# Mutational analysis of a minibinder against a DUF2199 domain-containing protein

Target, a DUF2199 domain-containing protein: MSDNIKFKCSCCGEIHEEWPALTFISPDNYNCLSEEDKKSIGYIDSDFCTINHSDQIDRFIRCTLTQKVNDHCEDLEYGLWVSLSEKSYVDYEKNFNNECEEKGYFGWLCNDIIDYDFSESIPMNVITRNDGQRPELIPHKDFDHPFVKDYYNGISKKEAERRISNMLEIVNKNEIENEEAKKRKWWKIW

Starting binder: RRRRRARVPQMDLEEYEEFMENGGSTAVDEEVEVDDDVLYNNILLFLPYRKKGTSDEEDEVRLLLR

Predicted starting complex, target first:
């Protein structure tokens, strides 16, 4: 990539690249379902996802996580999905449009951020917001995993930029592949 | 390729805290292998990204190199 989007930063006054949020449009468990299963047992919209297995129902909500960056005026934002218990999911759904009080839930991270190895499930505190924003994720501090350590210690600006560049490469690759697929199928959709 | 857990953990907070006090691990035996090309075909980059109920496609701002 030879060119980057640049802007004058309102925080520090320097010209630098605008940082995107690094987001997933679905939990991994949903994304990895076959297309048949997505239609038959899956449901997803902008903020909610369920998977109706024969023996259990998985319930997910869309959240944000702020990764502290130690030597920059911006932090790195993530858009991530977590699973919730039935009780927590129903409570969140019931209060989705009710912005009166902040609530806390317990959940599990359901997107594998590419820069880490997630052989273990990461426990999350899920903190709702009363201003129309998605809930904020806070990993359990005592959980022994590099992702959790980085969350609490912060990462360098250089590492944040590396992660952004890596994700941009993946997004660009996905768009090229999607455009080729659309060319092959656009006329057959109707 | 990478390995990932096939199922969502079913522990609630109380069960998790007790489990960890007893030296437990949240790793599960059932794992599957998934290509990164499949696992990461669902990512998007946005500015800004916090408002509930907003469709990603309609409000998406992408930092594509120009």
């Amino acid at each position: 990539m030879s060119d980057n989007i640049k802007f004058k930063c309102s925080c520090c006054g320097e010209i630098h690249e605008e940082w995107p949020a690094l987001t997933f449009i679905s939990p991994d468990n949903y994304n990895c379902l076959s297309e048949e299963d997505k239609k038959s047992i899956g449901y997803i919209d902008s903020d909610f996802c369920t998977i109706n297995h024969s023996d259990q129902i998985d319930r997910f909500i869309r959240c944000t996580l702020t990764q502290k960056v130690n030597d920059h005026c911006e932090d790195l934002e993530y858009g991530l999905w977590v699973s919730l218990s039935e009780k927590s999911y129903v409570d969140y759904e019931k209060n989705f449009n009710n912005e009166c009080e902040e609530k806390g839930y317990f959940g599990w991270l359901c997107n594998d951020i590419i820069d880490y190895d997630f052989s273990e499930s990461i426990p999350m505190n899920v903190i709702t917001r009363n201003d129309g924003q998605r809930p904020e994720l806070i990993p359990h501090k005592d959980f022994d995993h590099p992702f959790v350590k980085d969350y609490y210690n912060g990462i360098s600006k250089k590492e944040a930029e590396r992660r952004i560049s890596n994700m941009l490469e993946i997004v660009n690759k996905n768009e090229i592949e999607n455009e080729e697929a659309k060319k092959r199928k656009w006329w057959k959709i109707w | 390729r990478r390995r990932r857990r096939a199922r969502v953990p079913q522990m609630d907070l109380e069960e998790y805290e007790e489990f960890m006090e007893n030296g437990g691990s949240t790793a599960v035996d059932e794992e599957v292998e998934v290509d990164d090309d499949v696992l990461y075909n669902n990512i998007l980059l946005f500015l800004p990204y916090r408002k509930k109920g907003t469709s990603d496609e309609e409000d998406e701002v992408r930092l594509l190199l120009r």

All structures and binding changes described here are computational predictions rather than measurements.

Round 1. The predicted effect of binder mutations Asp12Tyr and Tyr16Glu on binding, judged against the reference (the best design so far, here the starting binder), is a large reduction. Helical Tyr16 originally rests against target Phe106, Trp108, Pro123 and His140, whereas loop residue Asp12 only grazes Phe106. A carboxylate plausibly suits this aromatic surface poorly, but the variant cannot be placed reliably, so its contacts are unknown. Neither mutation is kept.

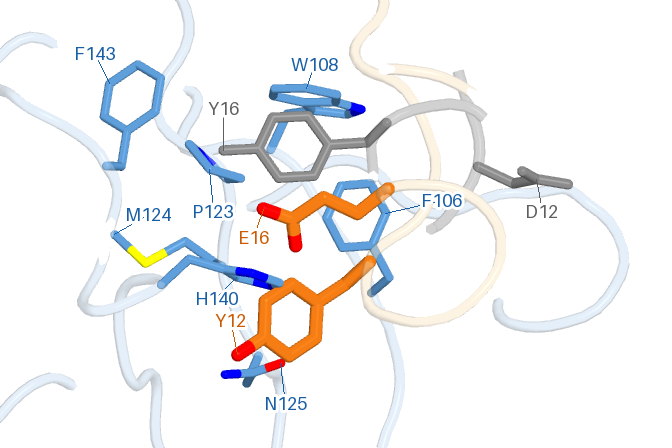
Asp12Tyr and Tyr16Glu overlaid on the reference pose near target Phe106 and Trp108, with old side chains gray, new ones orange and target residues blue. Each close-up shows one of several predicted models, with close polar atoms joined by dashes; the text counts only contacts that most of the models share.

Round 2. The set Met20Ile, Thr26Leu, Tyr40Phe and Tyr49Asn matches the reference in predicted binding. Without its hydroxyl, binder residue 40 loses a hydrogen bond to the target Asp112 backbone but adds nonpolar contacts with Ile113 and Ile170. Binder Asn49 trades ring packing for hydrogen bonds to target Gln133 and Arg134, while binder positions 20 and 26 largely disengage. Gains and losses may cancel, and the reference stands.

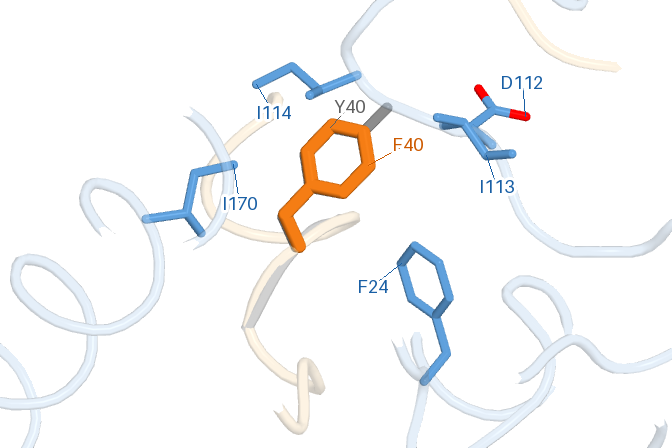
Tyr40Phe beside target Phe24, Asp112, Ile113, Ile114 and Ile170.

Round 3. Taken together, Ile43Met and Leu65Ala appear binding-neutral in the model. On the binder strand that pairs with the target, Met43 retains target Phe24, Met167 and Ile170 as partners and exchanges Val171 for Ile114, suggesting that either hydrophobic shape fits. Binder position 65 has no persistent contact before or after. Both mutations are dropped.

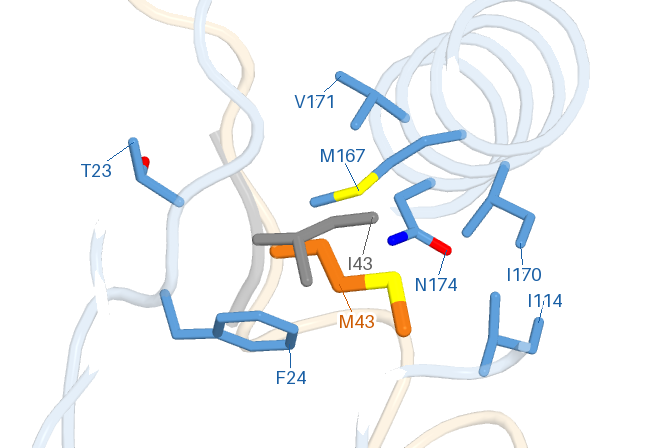
Ile43Met among target Phe24, Ile114, Met167, Ile170 and Val171.

Round 4. Swapping in Leu13Phe, Arg50Met, Lys51Arg and Lys52Asp is expected to leave an equally good binder. Binder position 50 loses salt bridges to target Glu77 and Glu136, while Phe13 adds contact with target His140. Binder Arg51 takes over the place of Lys52 against target Phe96 and Gly132 to Arg134, a loop shift that may cushion the changes. The reference is unchanged.

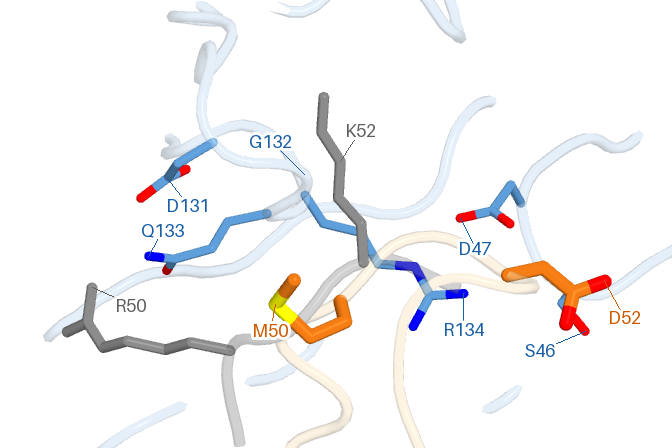
Arg50Met and Lys52Asp near target Asp47, Gly132, Gln133 and Arg134, with the old binder overlaid on the new pose.

Round 5. The computed effect of Arg3Lys and Phe46Leu on binding is an improvement over the reference. Binder Leu46, like the phenylalanine before it, pairs its backbone with target Ala21 and lies against Thr23, and binder position 3 makes no lasting contact in either form. The contacts do not explain the gain. Both mutations are carried forward.

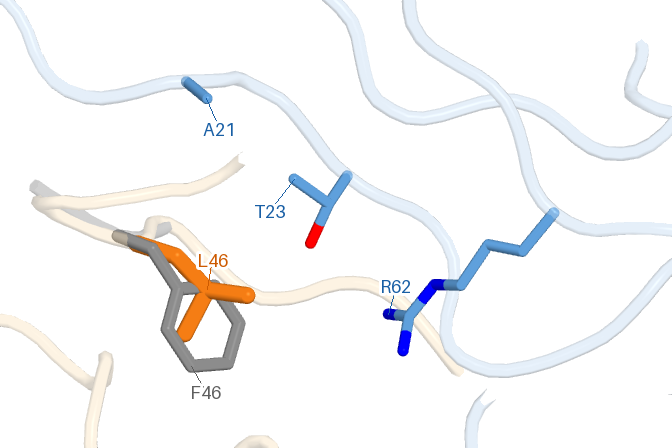
Phe46Leu beside target Ala21, Thr23 and Arg62.

Round 6. The pair Leu39Phe and Asp56Arg underperforms the reference in predicted binding. Helical residue 39 of the binder moves from target Asp28 and Asn31 to Phe24 and Asp112. Binder Arg56 touches target Ile25 but forfeits the salt bridge that aspartate makes with target Arg62. This charge reversal is a plausible cost, although the round does not separate the mutations, and both are discarded.

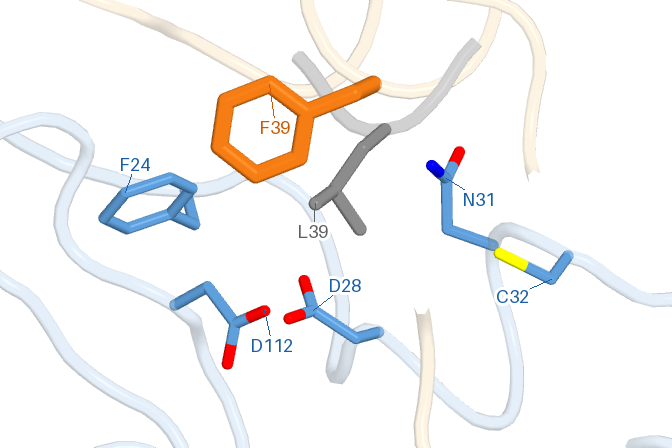
Leu39Phe near target Phe24, Asp28, Asn31 and Asp112.

Round 7. Taken as a pair, Pro9Leu and Leu44Lys appear to favor binding in the model. Binder Leu9 stays on target Trp108 but leaves Ser121, and binder Lys44 preserves strand pairing with target Thr23 and packing against Ile25, presumably through its aliphatic stem. The binder's N-terminal arginines both gain and lose polar contacts, so no clear cause emerges. The variant becomes the reference.

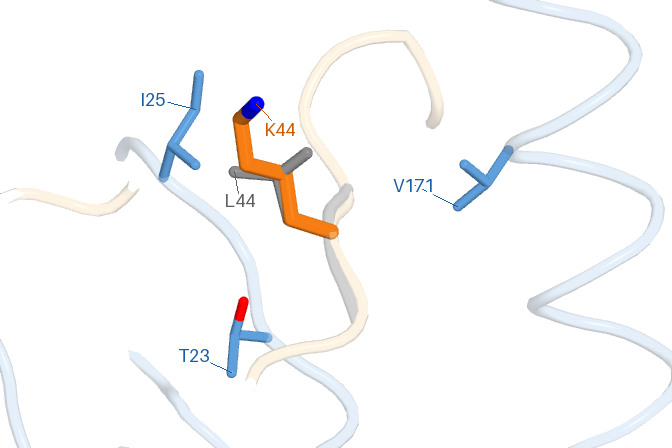
Leu44Lys beside target Thr23, Ile25 and Val171.

Round 8. Introducing Arg4Phe, Leu9Pro, Arg50Gln and Leu63Tyr is predicted to leave affinity about the same. Binder Gln50 gives up the salt bridges to target Glu77 and Glu136 but hydrogen-bonds with Glu77 and Arg134, and no longer puts a positive charge near target Arg129. These effects may balance. Binder Phe4 keeps target Cys32 as a partner, Pro9 keeps Trp108, and Tyr63 keeps Pro20 and Leu168. The set is not retained.

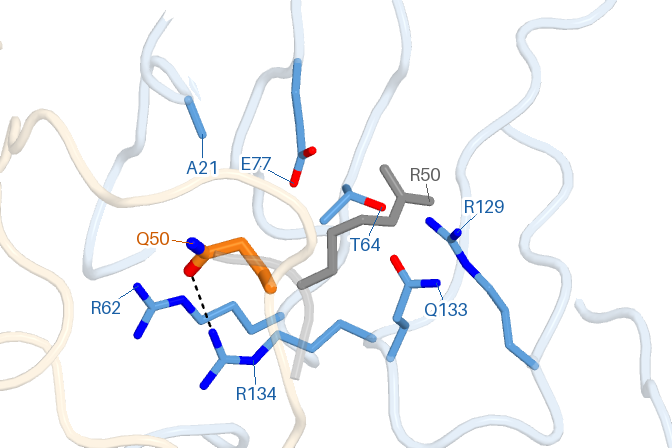
Arg50Gln among target Thr64, Glu77, Arg129 and Arg134.

Round 9. The predicted effect of Gln10Lys and Tyr16Glu on binding, judged against the reference, is a large reduction. Binder Glu16 still reaches target Phe106 but loses Trp108 and Pro123. Binder Lys10 loses a hydrogen bond to target Asp58 and sits near the like-charged Arg59. Either mutation could contribute, though the parallel with round 1 points toward Tyr16Glu. The reference stands.

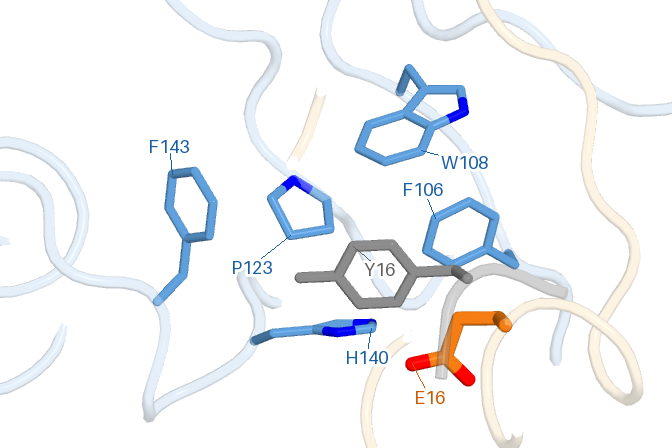
Tyr16Glu facing target Phe106, Trp108, Pro123 and His140.

Round 10. The pair Leu9Pro and Arg50Gln is level with the reference in computed binding. The restored binder proline contacts target Trp108 and Ser121, and binder Gln50 again replaces salt bridges with hydrogen bonds to target Glu77 and Arg134. A positive charge at binder position 50 thus seems dispensable. Neither mutation is adopted in this round.

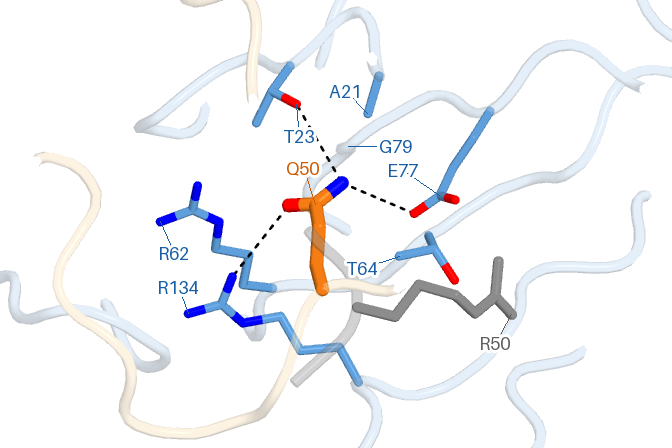
Arg50Gln near target Arg62, Thr64, Glu77 and Arg134.

Round 11. In combination, Arg2Phe, Tyr40Ile, Leu47Ser and Lys52Gln appear binding-neutral in the model. Binder Phe2 exchanges a salt bridge with target Asp112 for packing, and the smaller Ile40 withdraws from target Phe24, Asp112 and Ile114 toward Ile170. Binder Gln52 preserves most of the lysine's contacts around target Phe96 and Gly132, while binder position 47 remains marginal. New hydrogen bonds from binder Asp12 to target Ser85 and Ser88 may offset the losses. Nothing is carried forward.

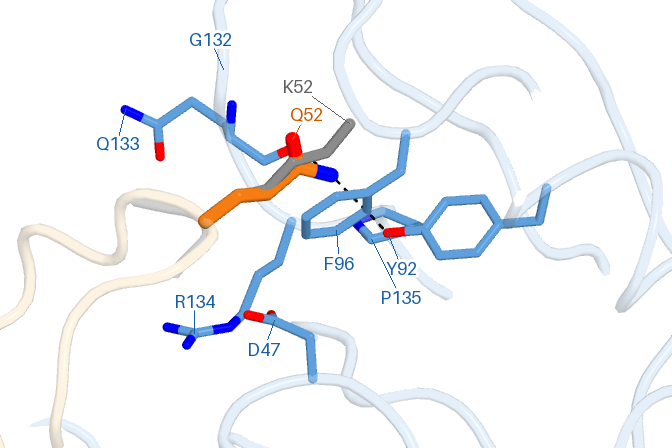
Lys52Gln among target Tyr92, Phe96, Gly132, Gln133 and Arg134.

Round 12. Swapping in Val8Leu, Gln10Leu, Tyr16Leu and Tyr40Ile is expected to give a much weaker binder. Binder position 8 loses target Gln56 and Ser83, Leu10 cannot form the side-chain hydrogen bond to target Asp58, and Leu16 no longer reaches target Pro123. Since Tyr40Ile is tolerated within the round 11 set, the other three are likelier causes, though none is isolated. All four are discarded.

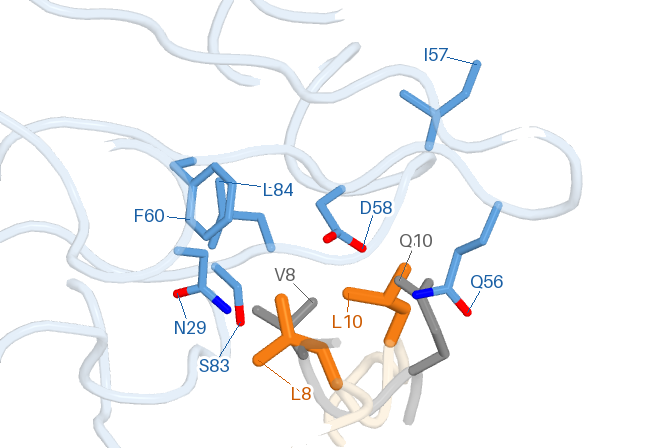
Val8Leu and Gln10Leu beside target Gln56, Asp58, Phe60 and Ser83.

Round 13. The modelled effect of Arg2Tyr and Leu63Lys on binding is neutral. Binder Tyr2 loses the salt bridge to target Asp112 and instead lies against Asp28, Cys32 and Asp112. Lys63, on the binder's last helix, makes the opposite trade, leaving nonpolar target Pro20 and Leu168 for a salt bridge with Glu18. Both positions seem adaptable, and the reference is retained.

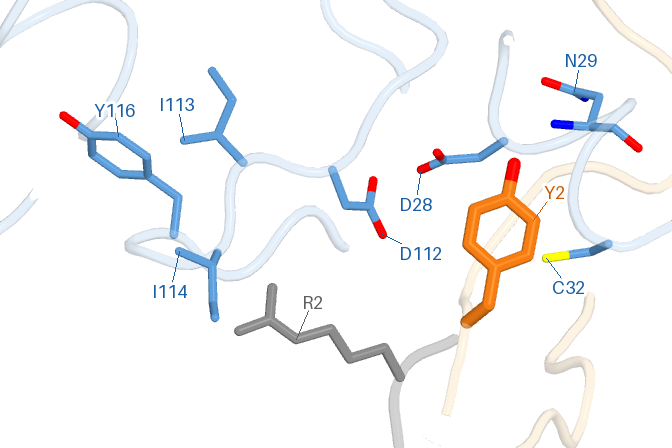
Arg2Tyr near target Asp28, Asn29, Cys32 and Asp112.

Round 14. The set Leu39Phe, Leu47Pro, Thr54Leu and Glu60Ile outperforms the reference in predicted binding. Binder Phe39 settles against target Phe24, Asp112 and Ile114, a largely nonpolar patch suited to a ring, and Ile60 removes a negative charge near target Glu175. Binder Pro47 and Leu54 only brush the target. Better packing and reduced repulsion may both help, and the result makes Asp56Arg the likelier liability in round 6. All four mutations enter the reference.

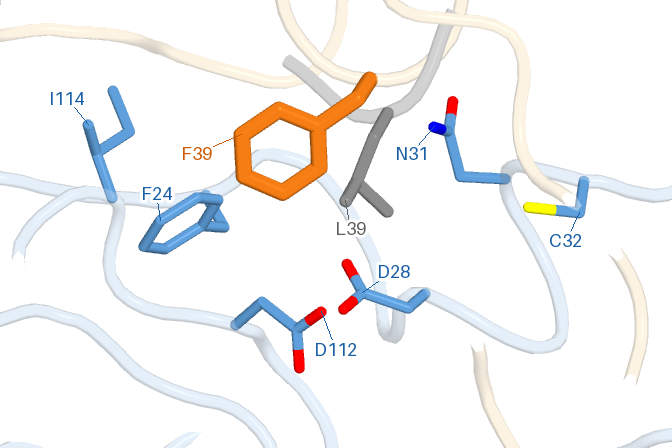
Leu39Phe beside target Phe24, Asp112 and Ile114.

Round 15. Taken together, Arg50Gln and Leu63Tyr appear to favor binding in the model. In the current reference, binder Arg50 has no salt bridges and lies near target Arg62, while Leu63 is disengaged. Gln50 removes that like-charge pairing, contacts target Thr64 and hydrogen-bonds with Glu77 and Arg134. Tyr63 nestles against target Phe7 and Trp190 and hydrogen-bonds with Glu18. Both mutations belong to the neutral set of round 8, so their benefit probably depends on the surrounding sequence. Both are kept.

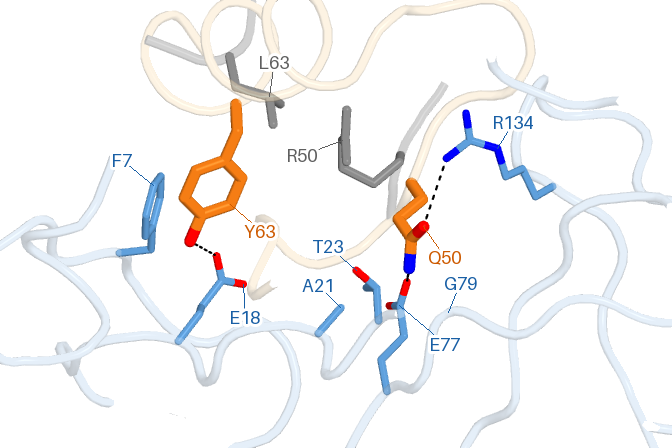
Arg50Gln and Leu63Tyr with target Phe7, Glu18, Glu77 and Arg134.

The round 15 variant is the best overall and is predicted to bind far better than the starting binder. It carries Arg3Lys, Pro9Leu, Leu39Phe, Leu44Lys, Phe46Leu, Leu47Pro, Arg50Gln, Thr54Leu, Glu60Ile and Leu63Tyr.

Final binder: RRKRRARVLQMDLEEYEEFMENGGSTAVDEEVEVDDDVFYNNIKLLPPYQKKGLSDEEDIVRYLLR

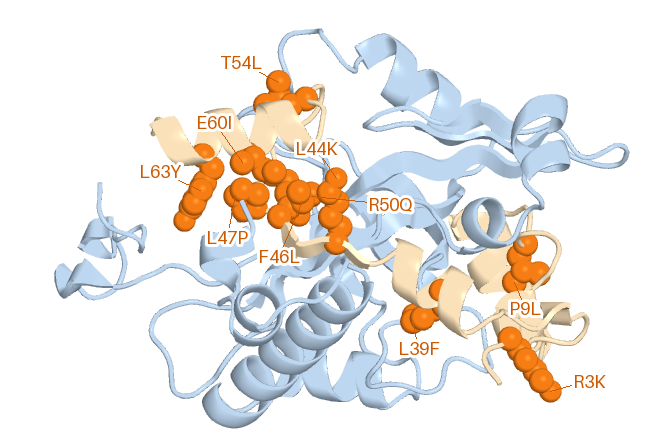
The final complex, with the target pale blue, the binder pale orange and side chains that differ from the start as orange spheres.

The predictions favor a binder whose residues 42 to 46 pair through their backbone with target Ala21 to Ile25, with hydrophobic side chains at binder positions 43 and 45 facing the region around target Met167. They also favor Tyr16 on the target's Phe106 and Trp108 surface, Val8 and Gln10 near target Asp58, Phe39 against target Phe24 and Ile114, and Asp56 opposite target Arg62. In the final background, they prefer a neutral hydrogen-bonding glutamine at binder position 50 together with tyrosine at 63. Binder positions 2, 40, 47 and 52 appear more permissive.

Because every round combines mutations, these assignments are inferences. The predictions argue most strongly against replacing binder Tyr16, since every variant with glutamate or leucine there fares far worse. They also discourage reversing the charge of binder Asp56 and placing like charges beside target Arg59, Arg62 or Glu175.